Side-chain requirements for a nanobody against a SnoaL-like protein

The target was a SnoaL-like domain-containing protein from Pseudomonadota.

Target sequence: MSETVLSLYYDAFNRGDATAMLDLLTDDVVHEPSQGEPRHGKAAFAAFLDHMNRCYRERVIDPVFLTSADGARAAAEFHLEGEYLQTDNDLPPANGQRYRLRVGAFFEIVDGRIARVSNHYNLADWLRQVSGAA

Starting nanobody, numbered sequentially along the chain: EVQLVESGGGVVQPGGSLRLSCAASGFTVSDQPMYWYRQAAGIERELIASIFTSGSTWYVKSVKGRFTISRDNSENTMYLQMNSLRAEDTGLYYCATYEVLNRFFGSIEHWGQGTLVTVSS

Predicted starting complex, target first:
Amino acid sequence: MSETVLSLYYDAFNRGDATAMLDLLTDDVVHEPSQGEPRHGKAAFAAFLDHMNRCYRERVIDPVFLTSADGARAAAEFHLEGEYLQTDNDLPPANGQRYRLRVGAFFEIVDGRIARVSNHYNLADWLRQVSGAA
Amino acid sequence: EVQLVESGGGVVQPGGSLRLSCAASGFTVSDQPMYWYRQAAGIERELIASIFTSGSTWYVKSVKGRFTISRDNSENTMYLQMNSLRAEDTGLYYCATYEVLNRFFGSIEHWGQGTLVTVSS
Repeated sequence: MSETVLSLYYDAFNRGDATAMLDLLTDDVVHEPSQGEPRHGKAAFAAFLDHMNRCYRERVIDPVFLTSADGARAAAEFHLEGEYLQTDNDLPPANGQRYRLRVGAFFEIVDGRIARVSNHYNLADWLRQVSGAA
Repeated sequence: EVQLVESGGGVVQPGGSLRLSCAASGFTVSDQPMYWYRQAAGIERELIASIFTSGSTWYVKSVKGRFTISRDNSENTMYLQMNSLRAEDTGLYYCATYEVLNRFFGSIEHWGQGTLVTVSS
């Protein structure tokens, strides 16, 4: 499957096309951030994307996709390169710091749409990269 | 404290128009994405329109081309212009916003109390 829902999702992410990303999700999509509680539904997901686009500029680099035999589960491994543009609430102050993270993401797929995306990356590593910059 | 208050609901004939308002306090309407939901009797709330901080909009298929979401920063108010109304559009209309805590954690939901729209033949 050369053009998967995951490839469309990350292509849309890299273009900053929130509408295209939302069209790939189920209405009751679950977004599991790396910490804390999940977000439920497209509107909460969209608010998160809007917040991220205000505070950060990010790009997914060299994604590798994996799928289960029945296609109901999927995973992506990639590097995320970013720039920290506007202070994200209680996180360290933004001053244009650049950062790079290895990220794993896991998906549930229902009828060709994403029903869950769970992101995993190293919080301490991100904090180290952005906290000492001048 | 964030508060959202909807108004402008009422009774209208099929094919008619209404304009809903969502007055916001505790934040500036251009600083957070804002949303309209509707809820028909006996079913779950449905997201029908969104306006992002950029001004970009999104609509569910059933209302696209008929409804227009907008905002006025001077009045700190979001609007929903509803045209070509149908019986299926009857329901409670809510405005909402989601306050994102940060990139790592969850969000806080803020909802209005709703305004009733009845489309009757």

All structures and binding outcomes described here were computed, and none was measured.

Variant 1. Arg103Ala was predicted to destabilize the complex with the target. In the starting design, this CDR3 arginine packed against target Met52, Tyr56, Tyr121 and Trp126, formed a salt bridge with Glu58, and hydrogen-bonded to Tyr99 and Tyr121. The alanine variant could not be placed reliably, probably because a methyl group supplies neither the reach nor the charge of arginine. The starting design remained the current lead.

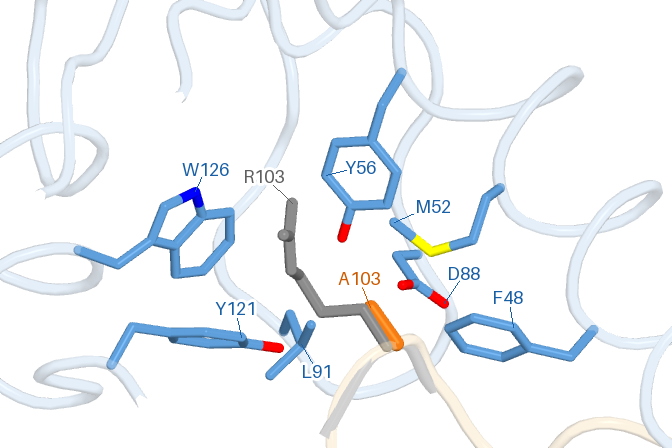
Arg103Ala near target Met52, Tyr56, Tyr121 and Trp126, with the old side chain gray, the new one orange and target residues blue. Each close-up shows one of several predicted models, with close polar atoms joined by dashes; the text goes by what most predictions agree on, which may be fewer bonds.

Variant 2. All told, the Phe105Leu variant was expected to bind the target more strongly. The CDR3 phenylalanine had rested on target Gln35 and Gly36. Leucine kept the Gln35 contact and a backbone hydrogen bond to target Arg39, while binder Gly106 gained its own backbone bond to that arginine. The smaller side chain may have let the loop settle more comfortably. This variant became the current lead.

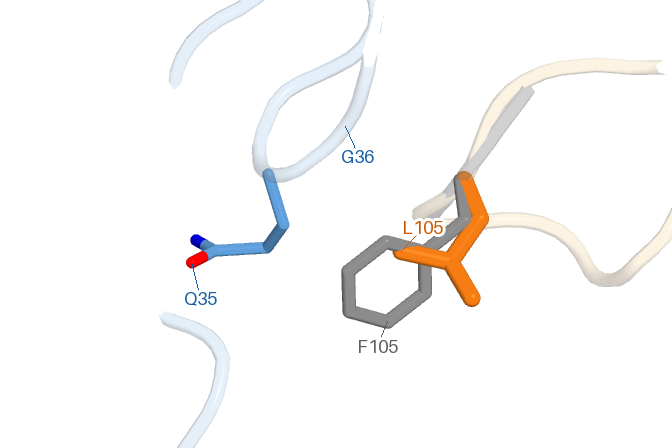
Phe105Leu beside target Gln35 and Gly36.

Variant 3. For Leu101His, the predicted consequence was that binding worsened greatly. Histidine preserved this CDR3 position's backbone hydrogen bond to target Asn89 and added a bond to Asp90, and CDR2 gained some packing. However, binder Val100 lost its contacts with target Phe48 and Asn89, and binder Arg103 lost its hydrogen bond to target Tyr121. Disturbance of the surrounding loop apparently outweighed the gains, and leucine was retained.

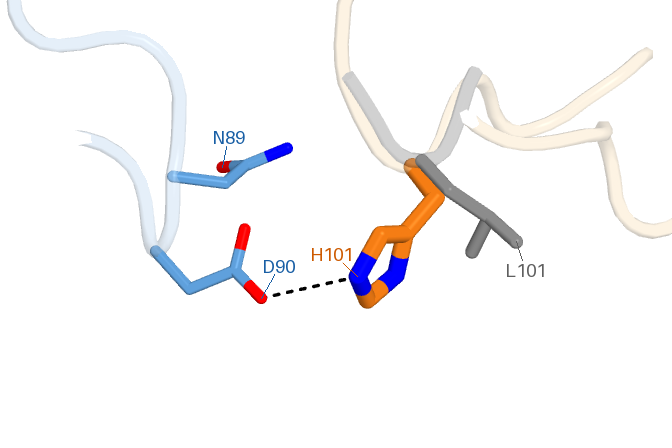
Leu101His beside target Asn89 and Asp90.

Variant 4. Looking at Phe104Ala, the computed binding verdict was strongly unfavorable. In the current lead, this CDR3 ring lay against target Gln35, Leu91, Tyr121, Leu123 and Trp126, while its backbone paired with that of target Gln35 and Gly36. No trustworthy bound arrangement emerged with alanine. Removing the ring presumably left a largely hydrophobic patch unfilled, and the mutation was dropped.

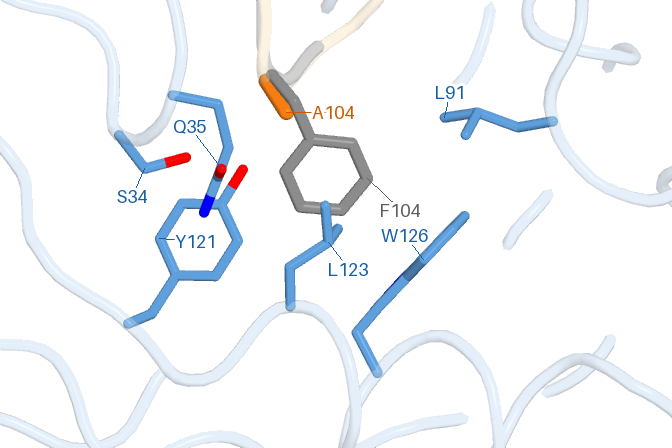
Phe104Ala among target Gln35, Leu91, Tyr121, Leu123 and Trp126.

Variant 5. Phe52Trp greatly destabilized the modelled complex. The CDR2 phenylalanine had packed against Ala46 on a target helix, whereas the tryptophan variant's position on the target was uncertain. The larger indole may not have fitted so close to the helix, although there were no dependable new contacts to confirm this. The current lead kept Phe52.

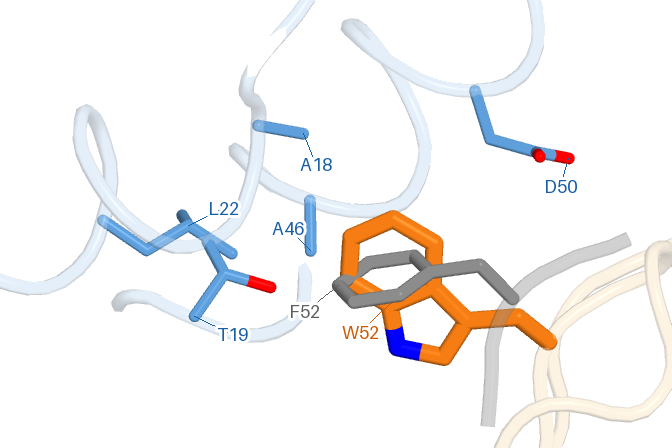
Phe52Trp near target Ala18, Leu22, Ala46 and Asp50.

Variant 6. Overall, the Trp58Arg variant was predicted to bind more weakly. Tryptophan at this CDR2 position had both covered target Leu22 and hydrogen-bonded to Asp23. Arginine made a salt bridge with Asp23 but gave up the leucine contact, and the bonds from CDR3 to target Arg39 also shifted. The charge pair seemingly did not repay the lost hydrophobic packing, so tryptophan stayed.

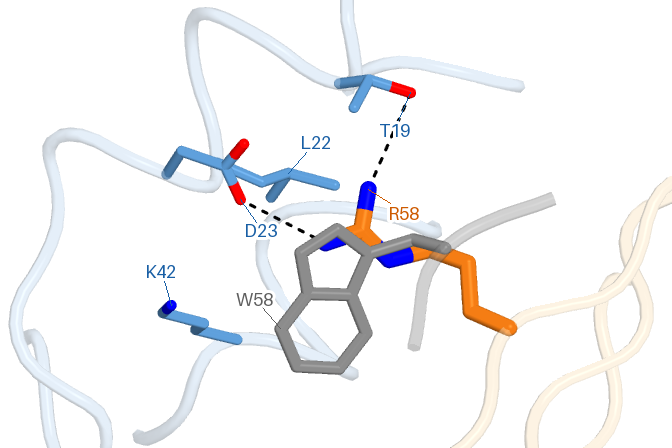
Trp58Arg near target Thr19, Leu22, Asp23 and Lys42.

Variant 7. With Leu101Asn, computed binding worsened sharply. Leucine's hydrogen bond to target Asn89 came from its backbone, which asparagine could in principle also supply, yet the variant had no well-defined placement. The contacts did not explain this. Together with Leu101His, it suggested that a nonpolar side chain here helped to maintain the shape of CDR3. The current lead was unchanged.

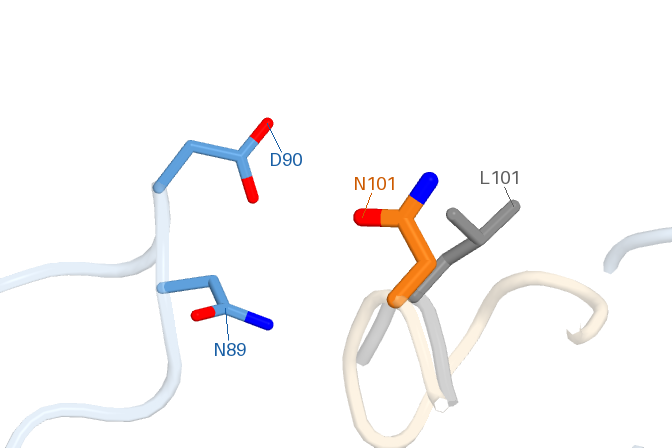
Leu101Asn beside target Asn89 and Asp90.

Variant 8. For Phe52Leu, the predicted verdict on binding was highly unfavorable. Leucine preserved the hydrophobic character of the residue facing target Ala46, but no reliable complex was obtained. Since both a larger and a smaller replacement had fared badly, the site probably depended on the particular size and flat shape of a phenyl ring. Phenylalanine was again retained.

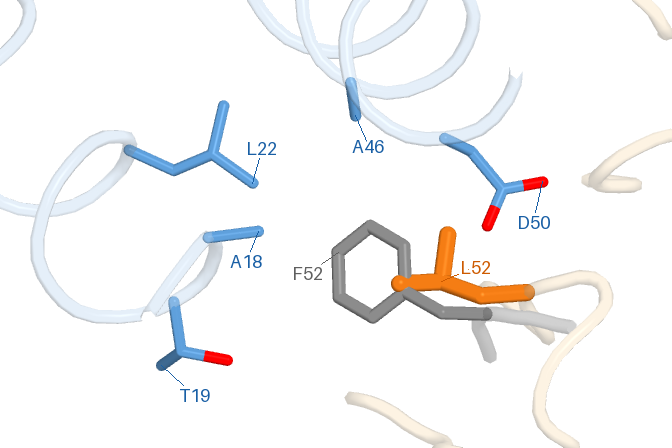
Phe52Leu near target Ala18, Leu22, Ala46 and Asp50.

Variant 9. The modelled outcome of Asn102Arg was a much less stable complex. In CDR3, asparagine had hydrogen-bonded to target Asp90 and packed against Leu91. Although arginine might seem a natural partner for that acidic loop, the variant could not be positioned with confidence. A short polar group may have suited the spacing better than a long charged one, and the mutation was set aside.

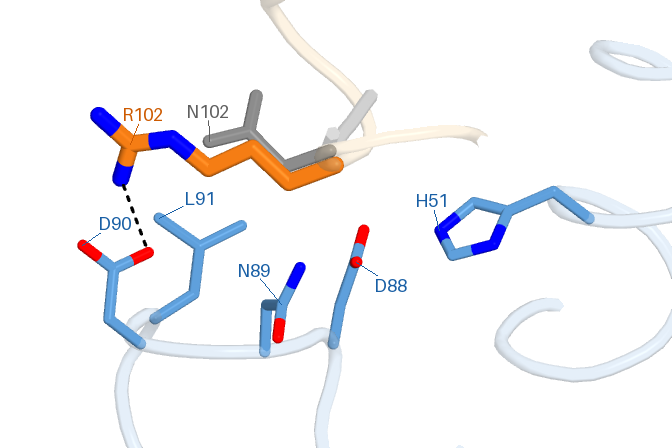
Asn102Arg near target His51, Asp88, Asn89, Asp90 and Leu91.

Variant 10. All told, the Thr53Val variant was expected to bind far more weakly. Valine, which is close to threonine in shape, maintained the packing of this CDR2 residue against target Asp50 and Arg54. What disappeared was the hydrogen bonding to Asp50 from both side chain and backbone. This comparison pointed to the hydroxyl group as the important feature, and Thr53 was kept.

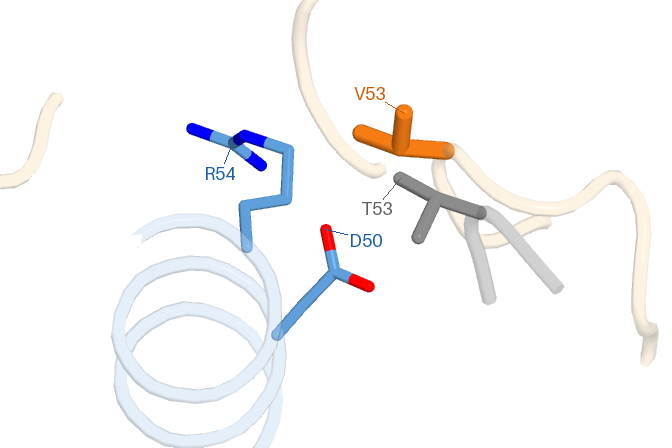
Thr53Val beside target Asp50 and Arg54.

Variant 11. The consequence of Ser107Asp was a decline in predicted binding. The CDR3 serine had hydrogen-bonded to target Arg39, whereas aspartate only lay against it, with no salt bridge. Binder Leu105 and Gly106 also lost their backbone bonds to that arginine. A complementary charge was apparently a poor exchange for this hydrogen-bond network, and serine remained.

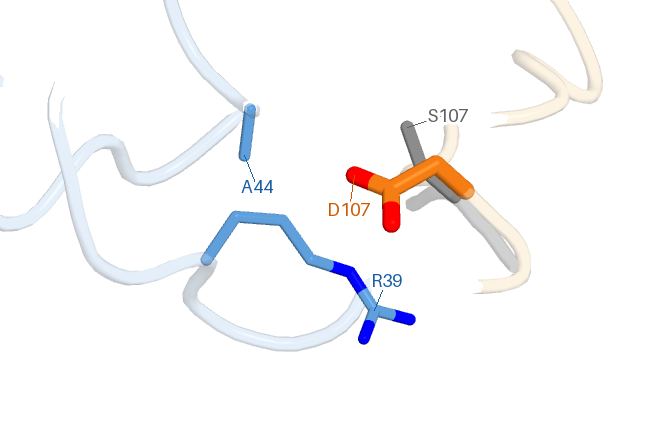
Ser107Asp near target Arg39 and Ala44.

Variant 12. Looking at Tyr98Arg, the computed binding verdict was strongly favorable. Arginine at this CDR3 position packed against target Ala43, Ala44 and Ala47, just as tyrosine had, so the local contacts did not explain the gain. Elsewhere, binder Phe52, Thr57 and Trp58 gained contacts with target Ala18, Thr19 and Lys42, respectively, while CDR3 lost packing on target Phe48 and hydrogen bonds to Tyr121 and Gln35. The flexible side chain may have allowed the nanobody to reseat with CDR2 better engaged. This variant, which also carried Phe105Leu, became the current lead.

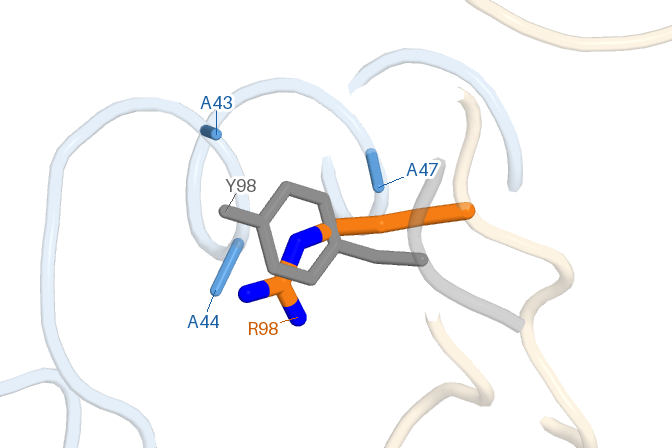
Tyr98Arg beside target Ala43, Ala44 and Ala47.

Variant 13. Pro33His was predicted to destabilize the complex. Histidine retained the CDR1 proline's contacts with target Ala47 and Asp50 and also reached Ala46. However, binder Tyr35 lost its hydrogen bonds to the backbone of target Ala43 and Ala47, and binder Arg98 lost contact with Ala43. The added bulk probably displaced these neighbors from the helix, and proline was kept.

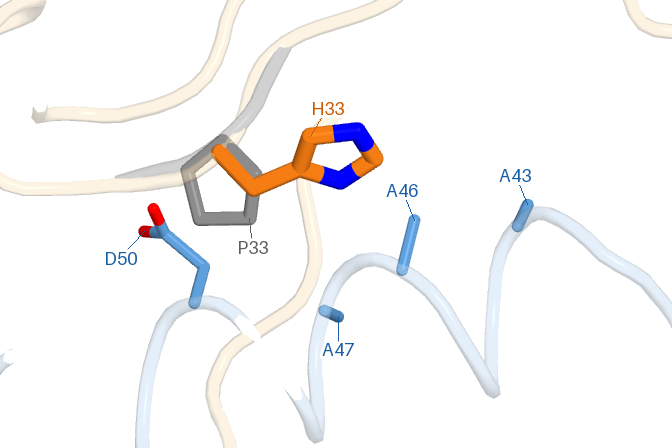
Binder mutation Pro33His near target Ala43, Ala46, Ala47 and Asp50.

Variant 14. On balance, the Val100Phe variant bound much more weakly in the model. The ring kept this CDR3 residue's contacts with target Ala47, His51 and Asn89 and extended to Phe48. Meanwhile, binder Pro33 came away from target Asp50, and binder Leu105 lost its backbone bond to target Arg39. Again, a larger residue seemed to gain local contact at the expense of the overall fit. Valine stayed in the current lead.

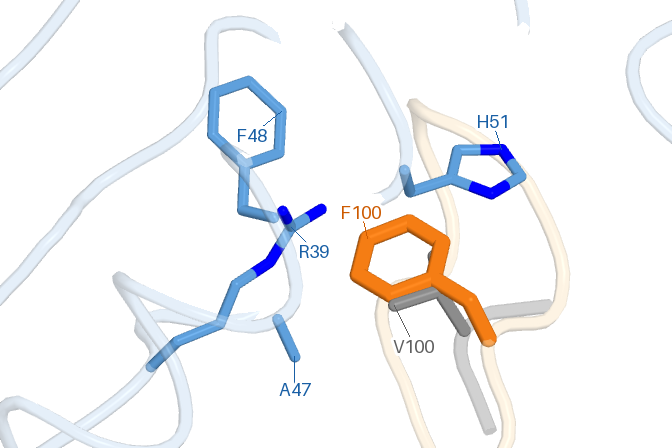
Val100Phe among target Arg39, Ala47, Phe48 and His51.

Variant 15. With Tyr35Trp, predicted binding worsened greatly. The CDR1 tyrosine had hydrogen-bonded to the backbone of target Ala43 and Ala47. Tryptophan packed against those alanines without the bonds, while binder Arg98 lost contact with Ala43 and binder Phe104 lost its backbone bond to target Arg39. An indole likely could not stand in for the well-placed phenolic hydroxyl, and the mutation was not carried forward.

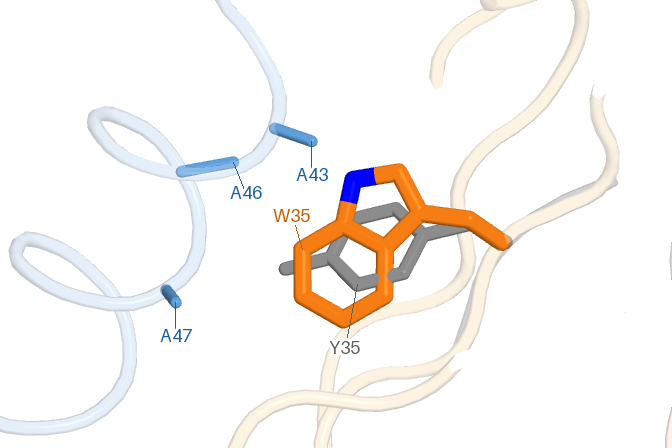
Tyr35Trp beside target Ala43, Ala46 and Ala47.

Variant 16. For Gly106Pro, the modelled binding verdict was favorable. Glycine had only grazed target Arg39, and proline made similarly faint contact with Glu37 and Arg39. Binder Val100 even lost its backbone bond to target Asn89, and binder Phe104 its packing against target Tyr121. Contacts therefore did not account for the result, though proline may have helped by stiffening CDR3 in a suitable conformation. The mutation joined Phe105Leu and Tyr98Arg in the current lead.

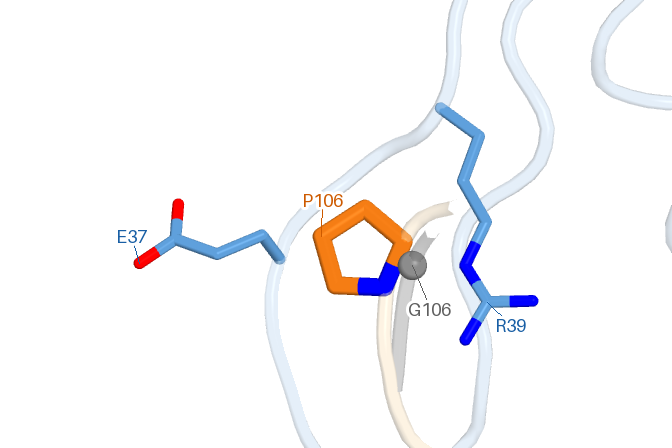
Gly106Pro near target Glu37 and Arg39.

Variant 17. The computed outcome of Arg103Tyr was a severely destabilized complex. Arginine had paired with target Glu58 and lain against Met52, Tyr56, Leu91 and Trp126. Tyrosine instead contacted target Pro33, Arg39, Phe48, Met52 and Tyr121, and the salt bridge was gone. Binder Asn102 and Phe104 also lost their packing on target Leu91 and Trp126, respectively. As with alanine, the likely problem was the absence of a long chain ending in a positive charge. Arginine was retained.

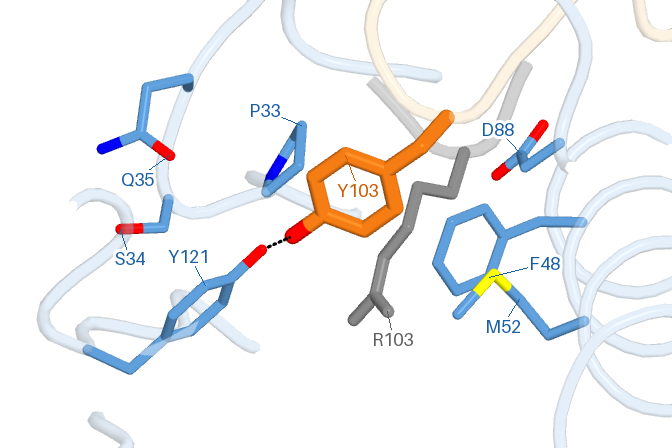
Arg103Tyr among target Pro33, Phe48, Met52, Asp88 and Tyr121.

Variant 18. All told, the Asp31Gln variant was predicted to bind about as well as the current lead. Both side chains at this CDR1 position merely brushed target Arg54, which probably explained why removing the negative charge mattered so little. The mutation was not adopted.

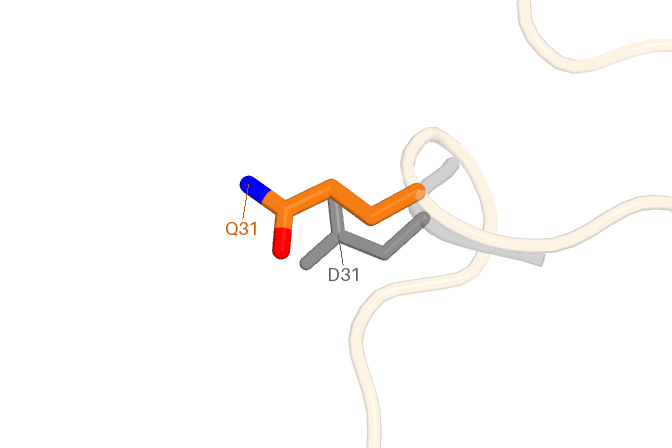
Asp31Gln, with no target residue close enough to be drawn.

The best design overall was Tyr98Arg+Phe105Leu+Gly106Pro. It was predicted to bind far better than the starting nanobody, and its interface was modelled with confidence.

Final sequence: EVQLVESGGGVVQPGGSLRLSCAASGFTVSDQPMYWYRQAAGIERELIASIFTSGSTWYVKSVKGRFTISRDNSENTMYLQMNSLRAEDTGLYYCATREVLNRFLPSIEHWGQGTLVTVSS

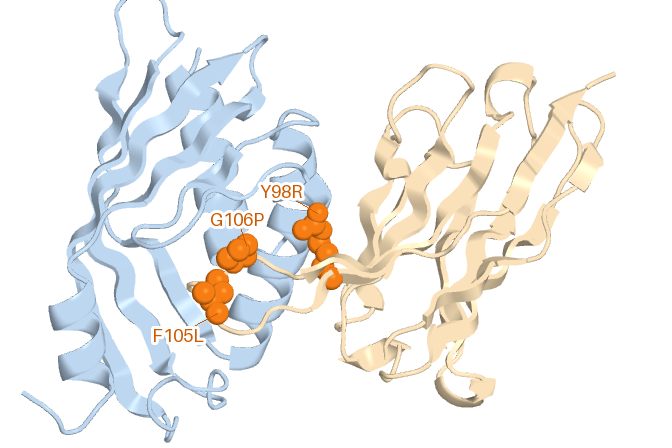
The whole final complex, with the target pale blue, the binder pale orange and side chains that differ from the start shown as orange spheres.

Against this target, the predictions favored a CDR3 anchored by Arg103 and Phe104. The arginine offered a long chain to target Met52, Tyr56 and Trp126 and a positive charge to Glu58, while the phenylalanine covered target Leu91, Leu123 and Trp126. Around these anchors, the preferred binder residues were a compact Val100, a nonpolar Leu101 and a short, polar Asn102 directed at target Asp90. Arginine was preferred to tyrosine at binder position 98, facing the alanine-rich helix, and binder Leu105, Pro106 and Ser107 were favored near target Arg39.

Along the target's helices, the predictions favored close fit and well-placed hydroxyl groups: binder Tyr35 for the backbone of target Ala43 and Ala47, and binder Thr53 for target Asp50. They also favored a small Pro33 in CDR1, together with the rings of Phe52 and Trp58 in CDR2, which lay over target Leu22 and its surroundings.

The changes to avoid, according to the predictions, were truncating the CDR3 anchors, removing those hydroxyls, enlarging binder positions 33 or 100, resizing position 52 and making position 101 polar. Introducing a charge at binder positions 58, 102 or 107 was also disfavored, even with an opposite charge nearby on the target.